Editing a minibinder against a Bacillota protein domain

The target is the large polyvalent protein associated domain-containing protein from Bacillota.

Target sequence: MQRLRKERTEEALWDCVTAYQDFEFHTYSGLPYSYHMKYGRSGTYTKELWINRREKSKSLVWSSVRSAYQKVLELQQESERPVVERPKALGDIRGITYIYGIFYEFALLEMPEKAKEKIALQTAGQKSPEK

Starting binder: QRFSLEELRERARHAVREFGRRGLGEVVSPNAVIVDGRRFNADDLPDDPGELEAQIALFLRAWREALAQ

Predicted complex (target, then binder):
Amino acid sequence: MQRLRKERTEEALWDCVTAYQDFEFHTYSGLPYSYHMKYGRSGTYTKELWINRREKSKSLVWSSVRSAYQKVLELQQESERPVVERPKALGDIRGITYIYGIFYEFALLEMPEKAKEKIALQTAGQKSPEK
Amino acid sequence: QRFSLEELRERARHAVREFGRRGLGEVVSPNAVIVDGRRFNADDLPDDPGELEAQIALFLRAWREALAQ
């Protein structure tokens, strides 16, 4: 995580994404989710994130994550952690709501206060951090 | 998410190999590592789903901790 904020490379992003499989992220609306990754025939990860769901999962292709990341890097020219008001501001990308929540957790962007409050209330009910 | 037993075994197998490749834990062979005094072998995985889930979680947590450094 700290490396990603210092290095700001696709390689650093990839490493963080692979390590955070099954981690609990939240959408802009506060809905919890996680993802996993699958392996190709070569024994390396495919370039996909599979959102963990009760029904059959849909993949997010890495090119979508990369595209959203390039937009974040552009915004970061003006602020280290820019406020991004809505997921759609990162691009008209299938699955952008999940990519946005991942980038929030990685501290690459900031959510508006209303969304942060919703997430904080949900996580406080589950893990009750000291207040 | 519920993973089939086959999916859990594949995830656990790969986690052992990635742990070894990334130098996390004591590497004893390309397919075996020691973590917290316990041996994990990609070629000799448990059959119990709960054990596989715990193994995957252990490797992912260690991976995250390494990135925080």

All structures and effects reported here come from computational prediction of the interface, not from measurement.

In round 1, the H14N, W63F variant was predicted to bind better than the starting design. N14 kept histidine's contact with target Y39 but gave up target Y45 and G43, while F63 touched only target A19, where tryptophan had also reached T18 and Y45. Binder E18 gained hydrogen bonds to target Y39 and binder R21 met target T44, so the smaller side chains may have let the first helix settle differently. This variant became the incumbent.

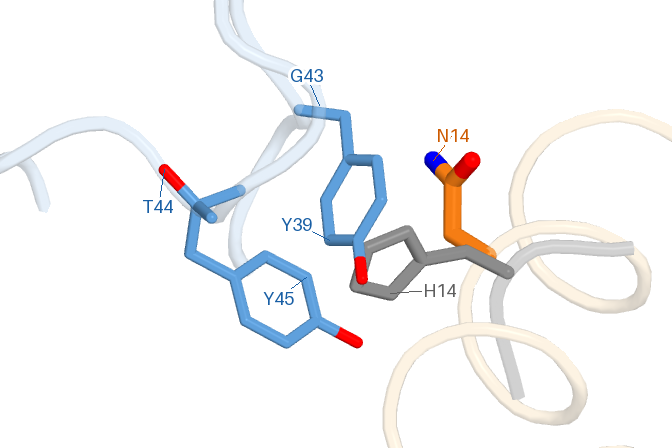
H14N beside target Y39, G43, T44 and Y45, with the old side chain gray, the new one orange and target residues blue. These views use one predicted model apiece and draw its polar contacts as dashes; the text goes by what most predictions agree on, which may be fewer bonds.

In round 2, with R22F, F63L and L67N, the complex was predicted to form far less readily, and no reliable pose emerged. The edits removed the charge that paired with target D15, the ring against target A19 and the hydrophobic group against target D15 and C16. Any of these could have mattered.

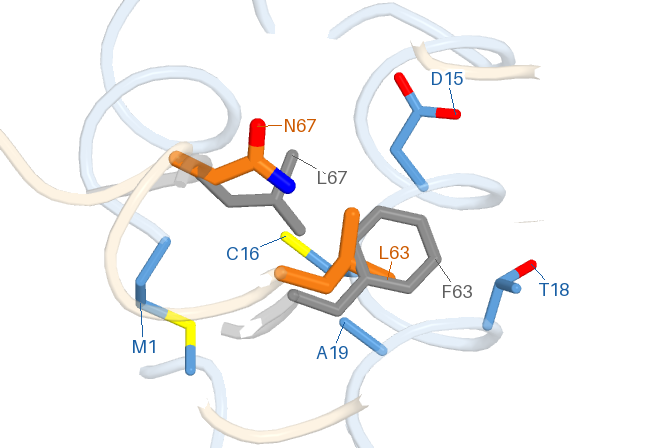
L67N and F63L overlaid on the incumbent's pose, near target D15, C16, T18 and A19.

In round 3, the D36E, F40Y, L60N variant performed on par with the incumbent in the prediction. Leucine had rested against target Q21 and D22, and asparagine added hydrogen bonds to the Q21 backbone and to D22. The other two positions made no lasting target contact. The incumbent stayed.

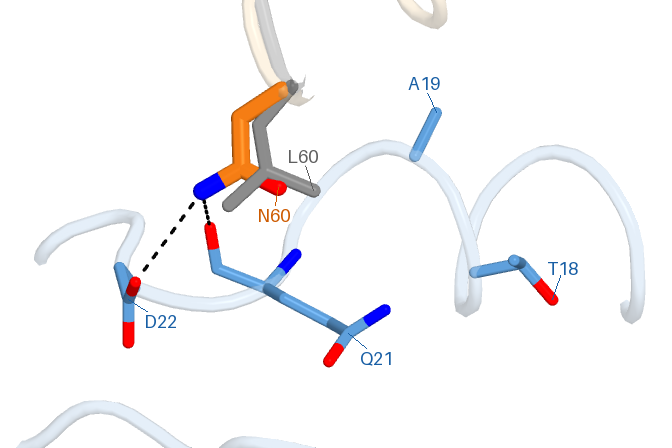
L60N beside target Q21 and D22.

In round 4, the E6D, G50A, L60N variant was predicted to bind better and became the incumbent. N60 again hydrogen-bonded to the target Q21 backbone, and binder N14 reached target Y45. Since L60N had brought no gain in its previous combination, the two edits without target contacts may have contributed, perhaps because alanine stabilizes a helix better than glycine.

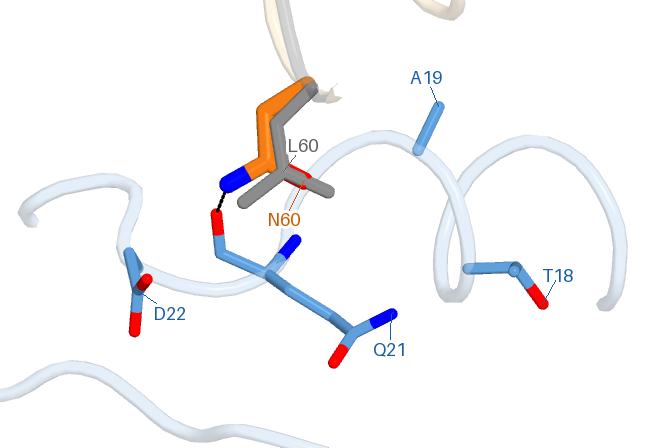
L60N with target T18, A19, Q21 and D22.

In round 5, N14F, E53I and F63N made the modelled complex form far less readily, leaving no dependable pose. A bulky ring replaced the small amide against target Y39 and Y45, and a polar amide replaced the ring that now lay on target T18 and A19. Both plausibly fitted poorly, whereas binder E53 had held no steady contact.

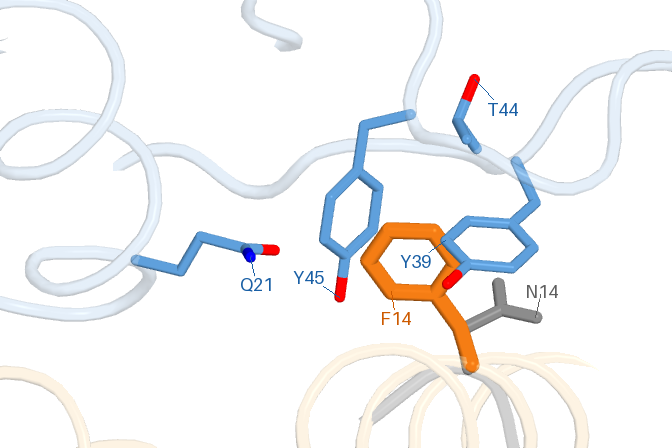
N14F overlaid on the incumbent's pose, near target Y39 and Y45.

In round 6, the R11I, E18H, L67A variant was predicted to perform far worse than the incumbent. Its placement was uncertain, but each edit altered an interface residue. Binder R11 had formed a salt bridge with target D22, E18 had hydrogen-bonded to target Y39, and L67 had covered target D15 and C16.

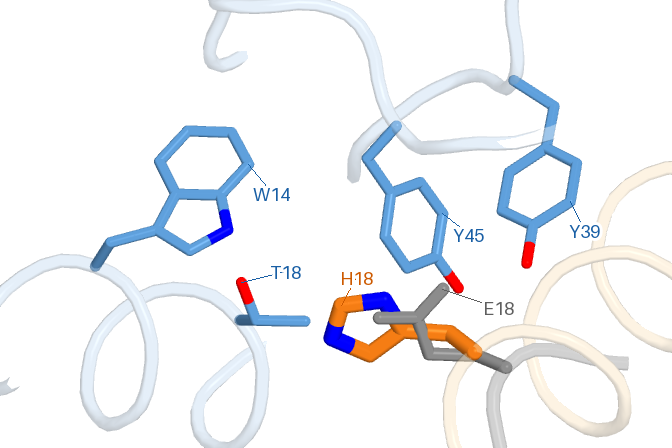
E18H overlaid on the incumbent's pose, near target Y39 and Y45.

In round 7, the V28L, P30D, F40Y variant was predicted to bind worse. None of these positions steadily touched the target before or after. Binder F63 lost target T18 while binder L67 gained target A19, hinting at an indirect effect, but the contacts leave the decline unexplained.

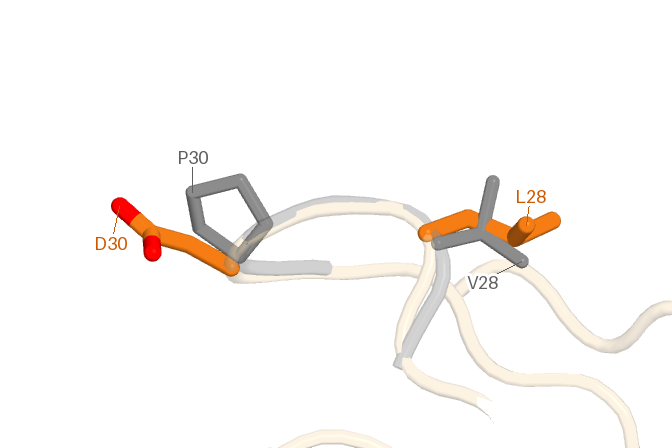
V28L and P30D, with no target residue close enough to draw.

In round 8, with R2K, R17K and F63Y, the complex was expected to form far less readily. Yet K17 still met target Y39, Y63 still lay on target T18 and A19, and position 2 remained uninvolved. Tyrosine's hydroxyl might be costly to bury there, though the contacts showed no cause.

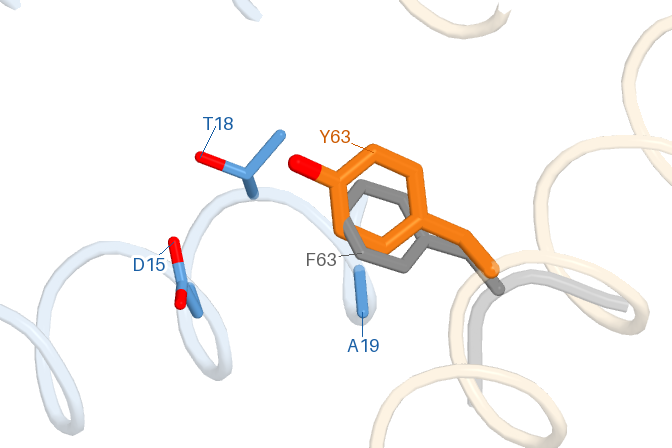
F63Y beside target D15, T18 and A19.

In round 9, the E18P, F63A variant performed far worse than the incumbent in the model. Proline touched target Y39 and Y45 but lost glutamate's hydrogen bonds, and it tends to distort helices. Alanine reached target A19 but not T18. The salt bridge from binder R22 to target D15 also disappeared, suggesting a wider disturbance.

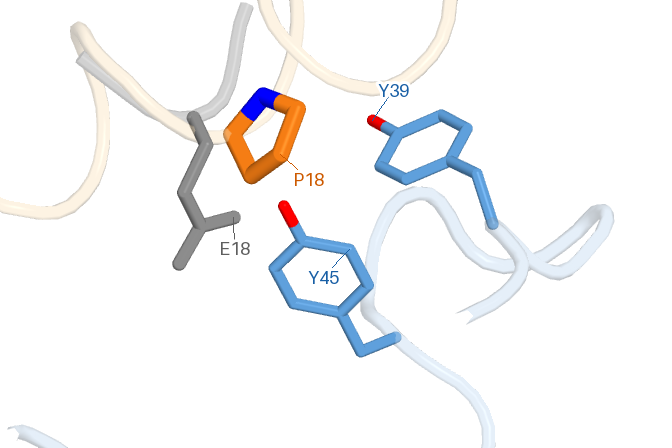
E18P beside target Y39 and Y45.

In round 10, the R21I, F63I variant was predicted to bind far worse. I21 lost arginine's contact with target T44, and I63 kept only target A19. The binder shifted, and its E18 no longer hydrogen-bonded to target Y39. A branched side chain may be a poor substitute for the flat ring at 63.

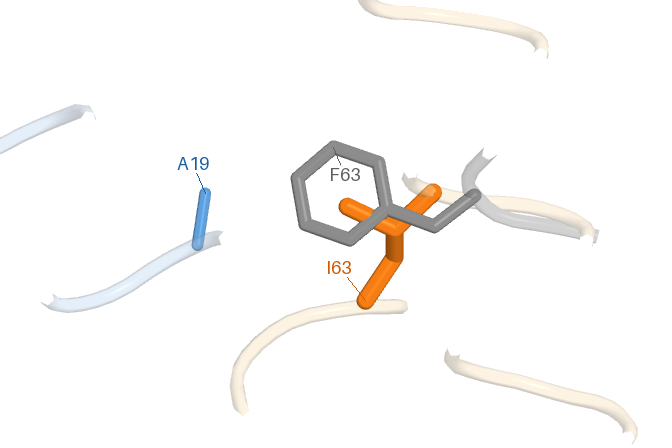
F63I near target A19, with the old binder overlaid on the new pose.

In round 11, R21Q, D36E and A66H made the complex form more readily in the prediction, and all three were carried forward. Binder Q21 traded arginine's contact with target T44 for a hydrogen bond to the target G43 backbone, a natural partner for an amide. Neither E36 nor H66 steadily touched the target, so that bond is a plausible, though unisolated, source of the gain.

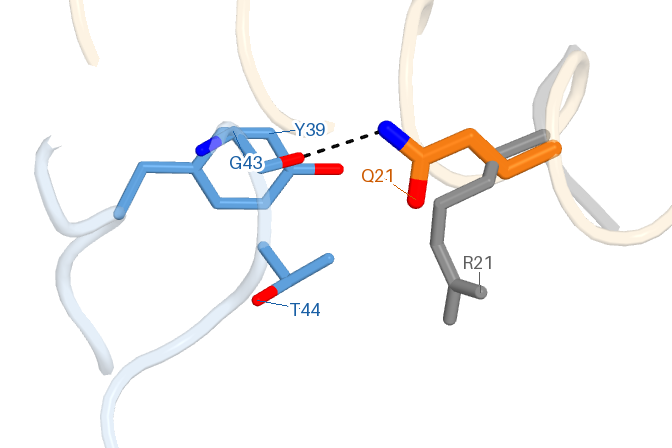
R21Q beside target Y39, G43 and T44.

In round 12, the Q1M, N60R variant was predicted to perform far worse than the incumbent. Binder Q1 had touched target N52 and R53 and hydrogen-bonded to the R53 backbone, whereas methionine only grazed them. R60 touched target Q21 without asparagine's hydrogen bond. Losing both amides may have loosened the fit, as the first helix also shed contacts with target Y39 and Y45.

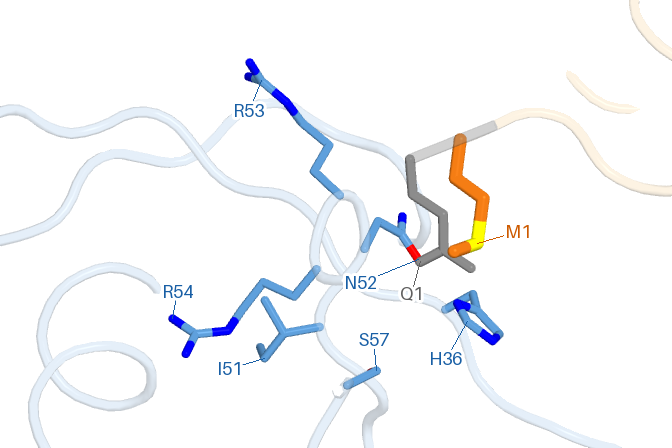
Q1M near target H36, N52 and R53.

In round 13, the R11L, N60A, F63R variant was predicted to bind far worse and could not be placed with confidence. Leucine could not pair with target D22, alanine had no amide for the target Q21 backbone, and arginine brought charge to the ring's site on target T18 and A19.

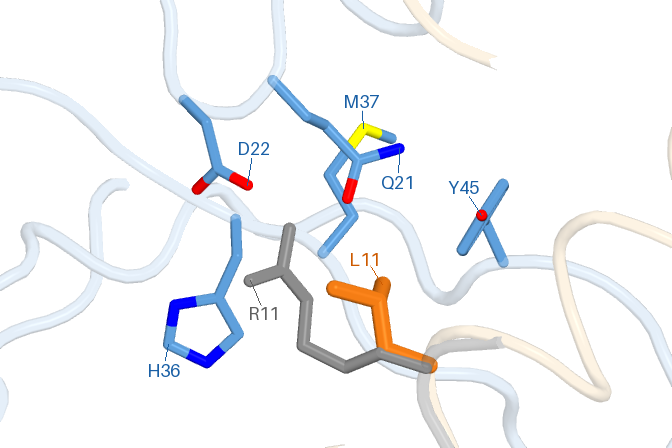
R11L overlaid on the incumbent's pose, near target D22 and H36.

In round 14, with Q21L, R64Y and A68S, the complex was expected to form far less readily, and its pose was unreliable. Binder R64 had hydrogen-bonded to the backbone of target A19 and Q21 while lying against A19, Y20 and F23, a dual role that tyrosine probably could not fill. Leucine also lacked the amide that had bonded to target G43. Binder A68 had only brushed target Q2.

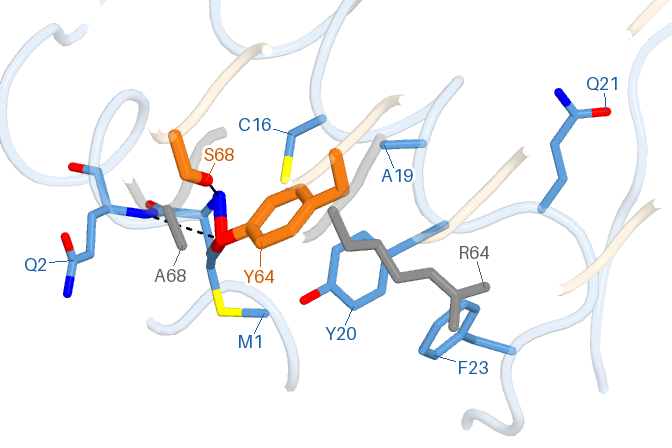
R64Y and A68S near target Q2, A19, Y20, Q21 and F23.

In round 15, the V28L, A32V, F63W variant performed far worse than the incumbent in the prediction. Tryptophan kept the contacts with target T18 and A19, although binder Q1 lost its hydrogen bond to target R53. The larger ring may have fitted less well, but the two strand edits, which made no steady target contact, could instead have strained the fold.

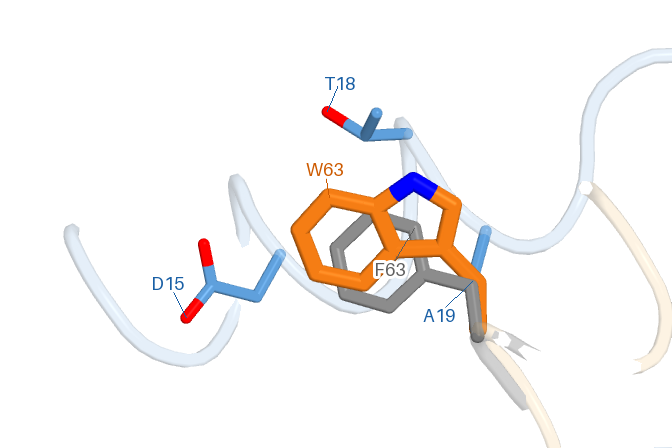
F63W beside target D15, T18 and A19.

In round 16, the Q21M, R64S variant was predicted to bind far worse, with no trustworthy pose. Serine was probably too short to span target A19 to F23 as arginine had, and methionine could not replace glutamine's hydrogen bond to target G43.

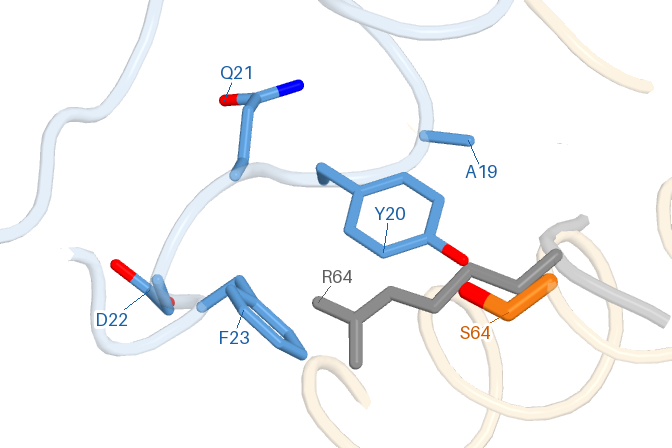
R64S overlaid on the incumbent's pose, near target A19, Y20, Q21 and F23.

In round 17, E10V, R11E and R64W made the modelled complex form far less readily, again without a reliable pose. Binder E10 had only skimmed target Y39, but R11E put a negative charge where arginine had paired with target D22, likely causing repulsion. Tryptophan offered bulk at 64 but only one side-chain hydrogen-bond donor.

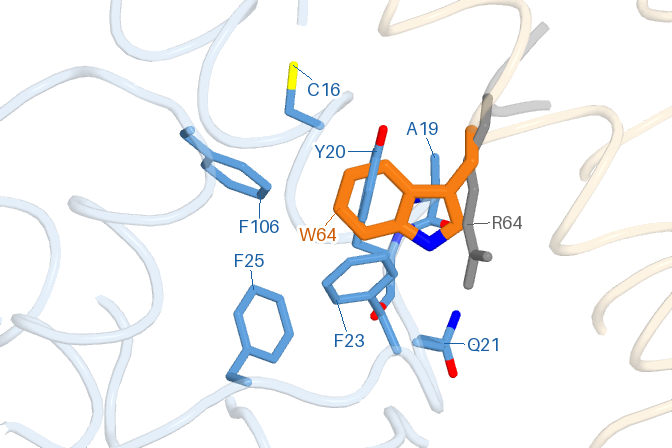
R64W overlaid on the incumbent's pose, near target A19, Y20, Q21 and F23.

The best design was the round 11 variant, carrying E6D, H14N, R21Q, D36E, G50A, L60N, W63F and A66H. It was predicted to bind far better than the starting design, with a confidently modelled interface.

Final binder: QRFSLDELRERARNAVREFGQRGLGEVVSPNAVIVEGRRFNADDLPDDPAELEAQIALFNRAFREHLAQ

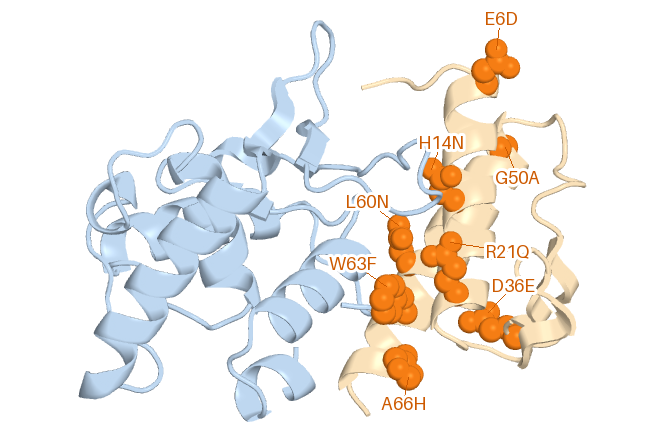
The final complex, with the target pale blue, the binder pale orange and the side chains that differ from the start as orange spheres.

For this target, the predictions favor a largely polar first helix. Binder R11 and R22 supply positive charges for target D22 and D15, while a compact N14, R17 and a hydrogen-bonding E18 gather around target Y39, with N14 and E18 also meeting Y45. Amides at binder positions 1, 21 and 60 bond to the target backbone at R53, G43 and Q21, respectively, and binder F3 rests on target H36.

On the second helix, the predictions favor phenylalanine at 63 against target T18 and A19, arginine at 64 for both backbone hydrogen bonds and packing, and leucine at 67 over target D15 and C16. They disfavor replacing F63, even with another aromatic, removing the arginines at 11, 22 or 64, losing the carboxylate at 18, or making position 21 hydrophobic. Because every variant combined several edits, these preferences are inferences rather than isolated effects.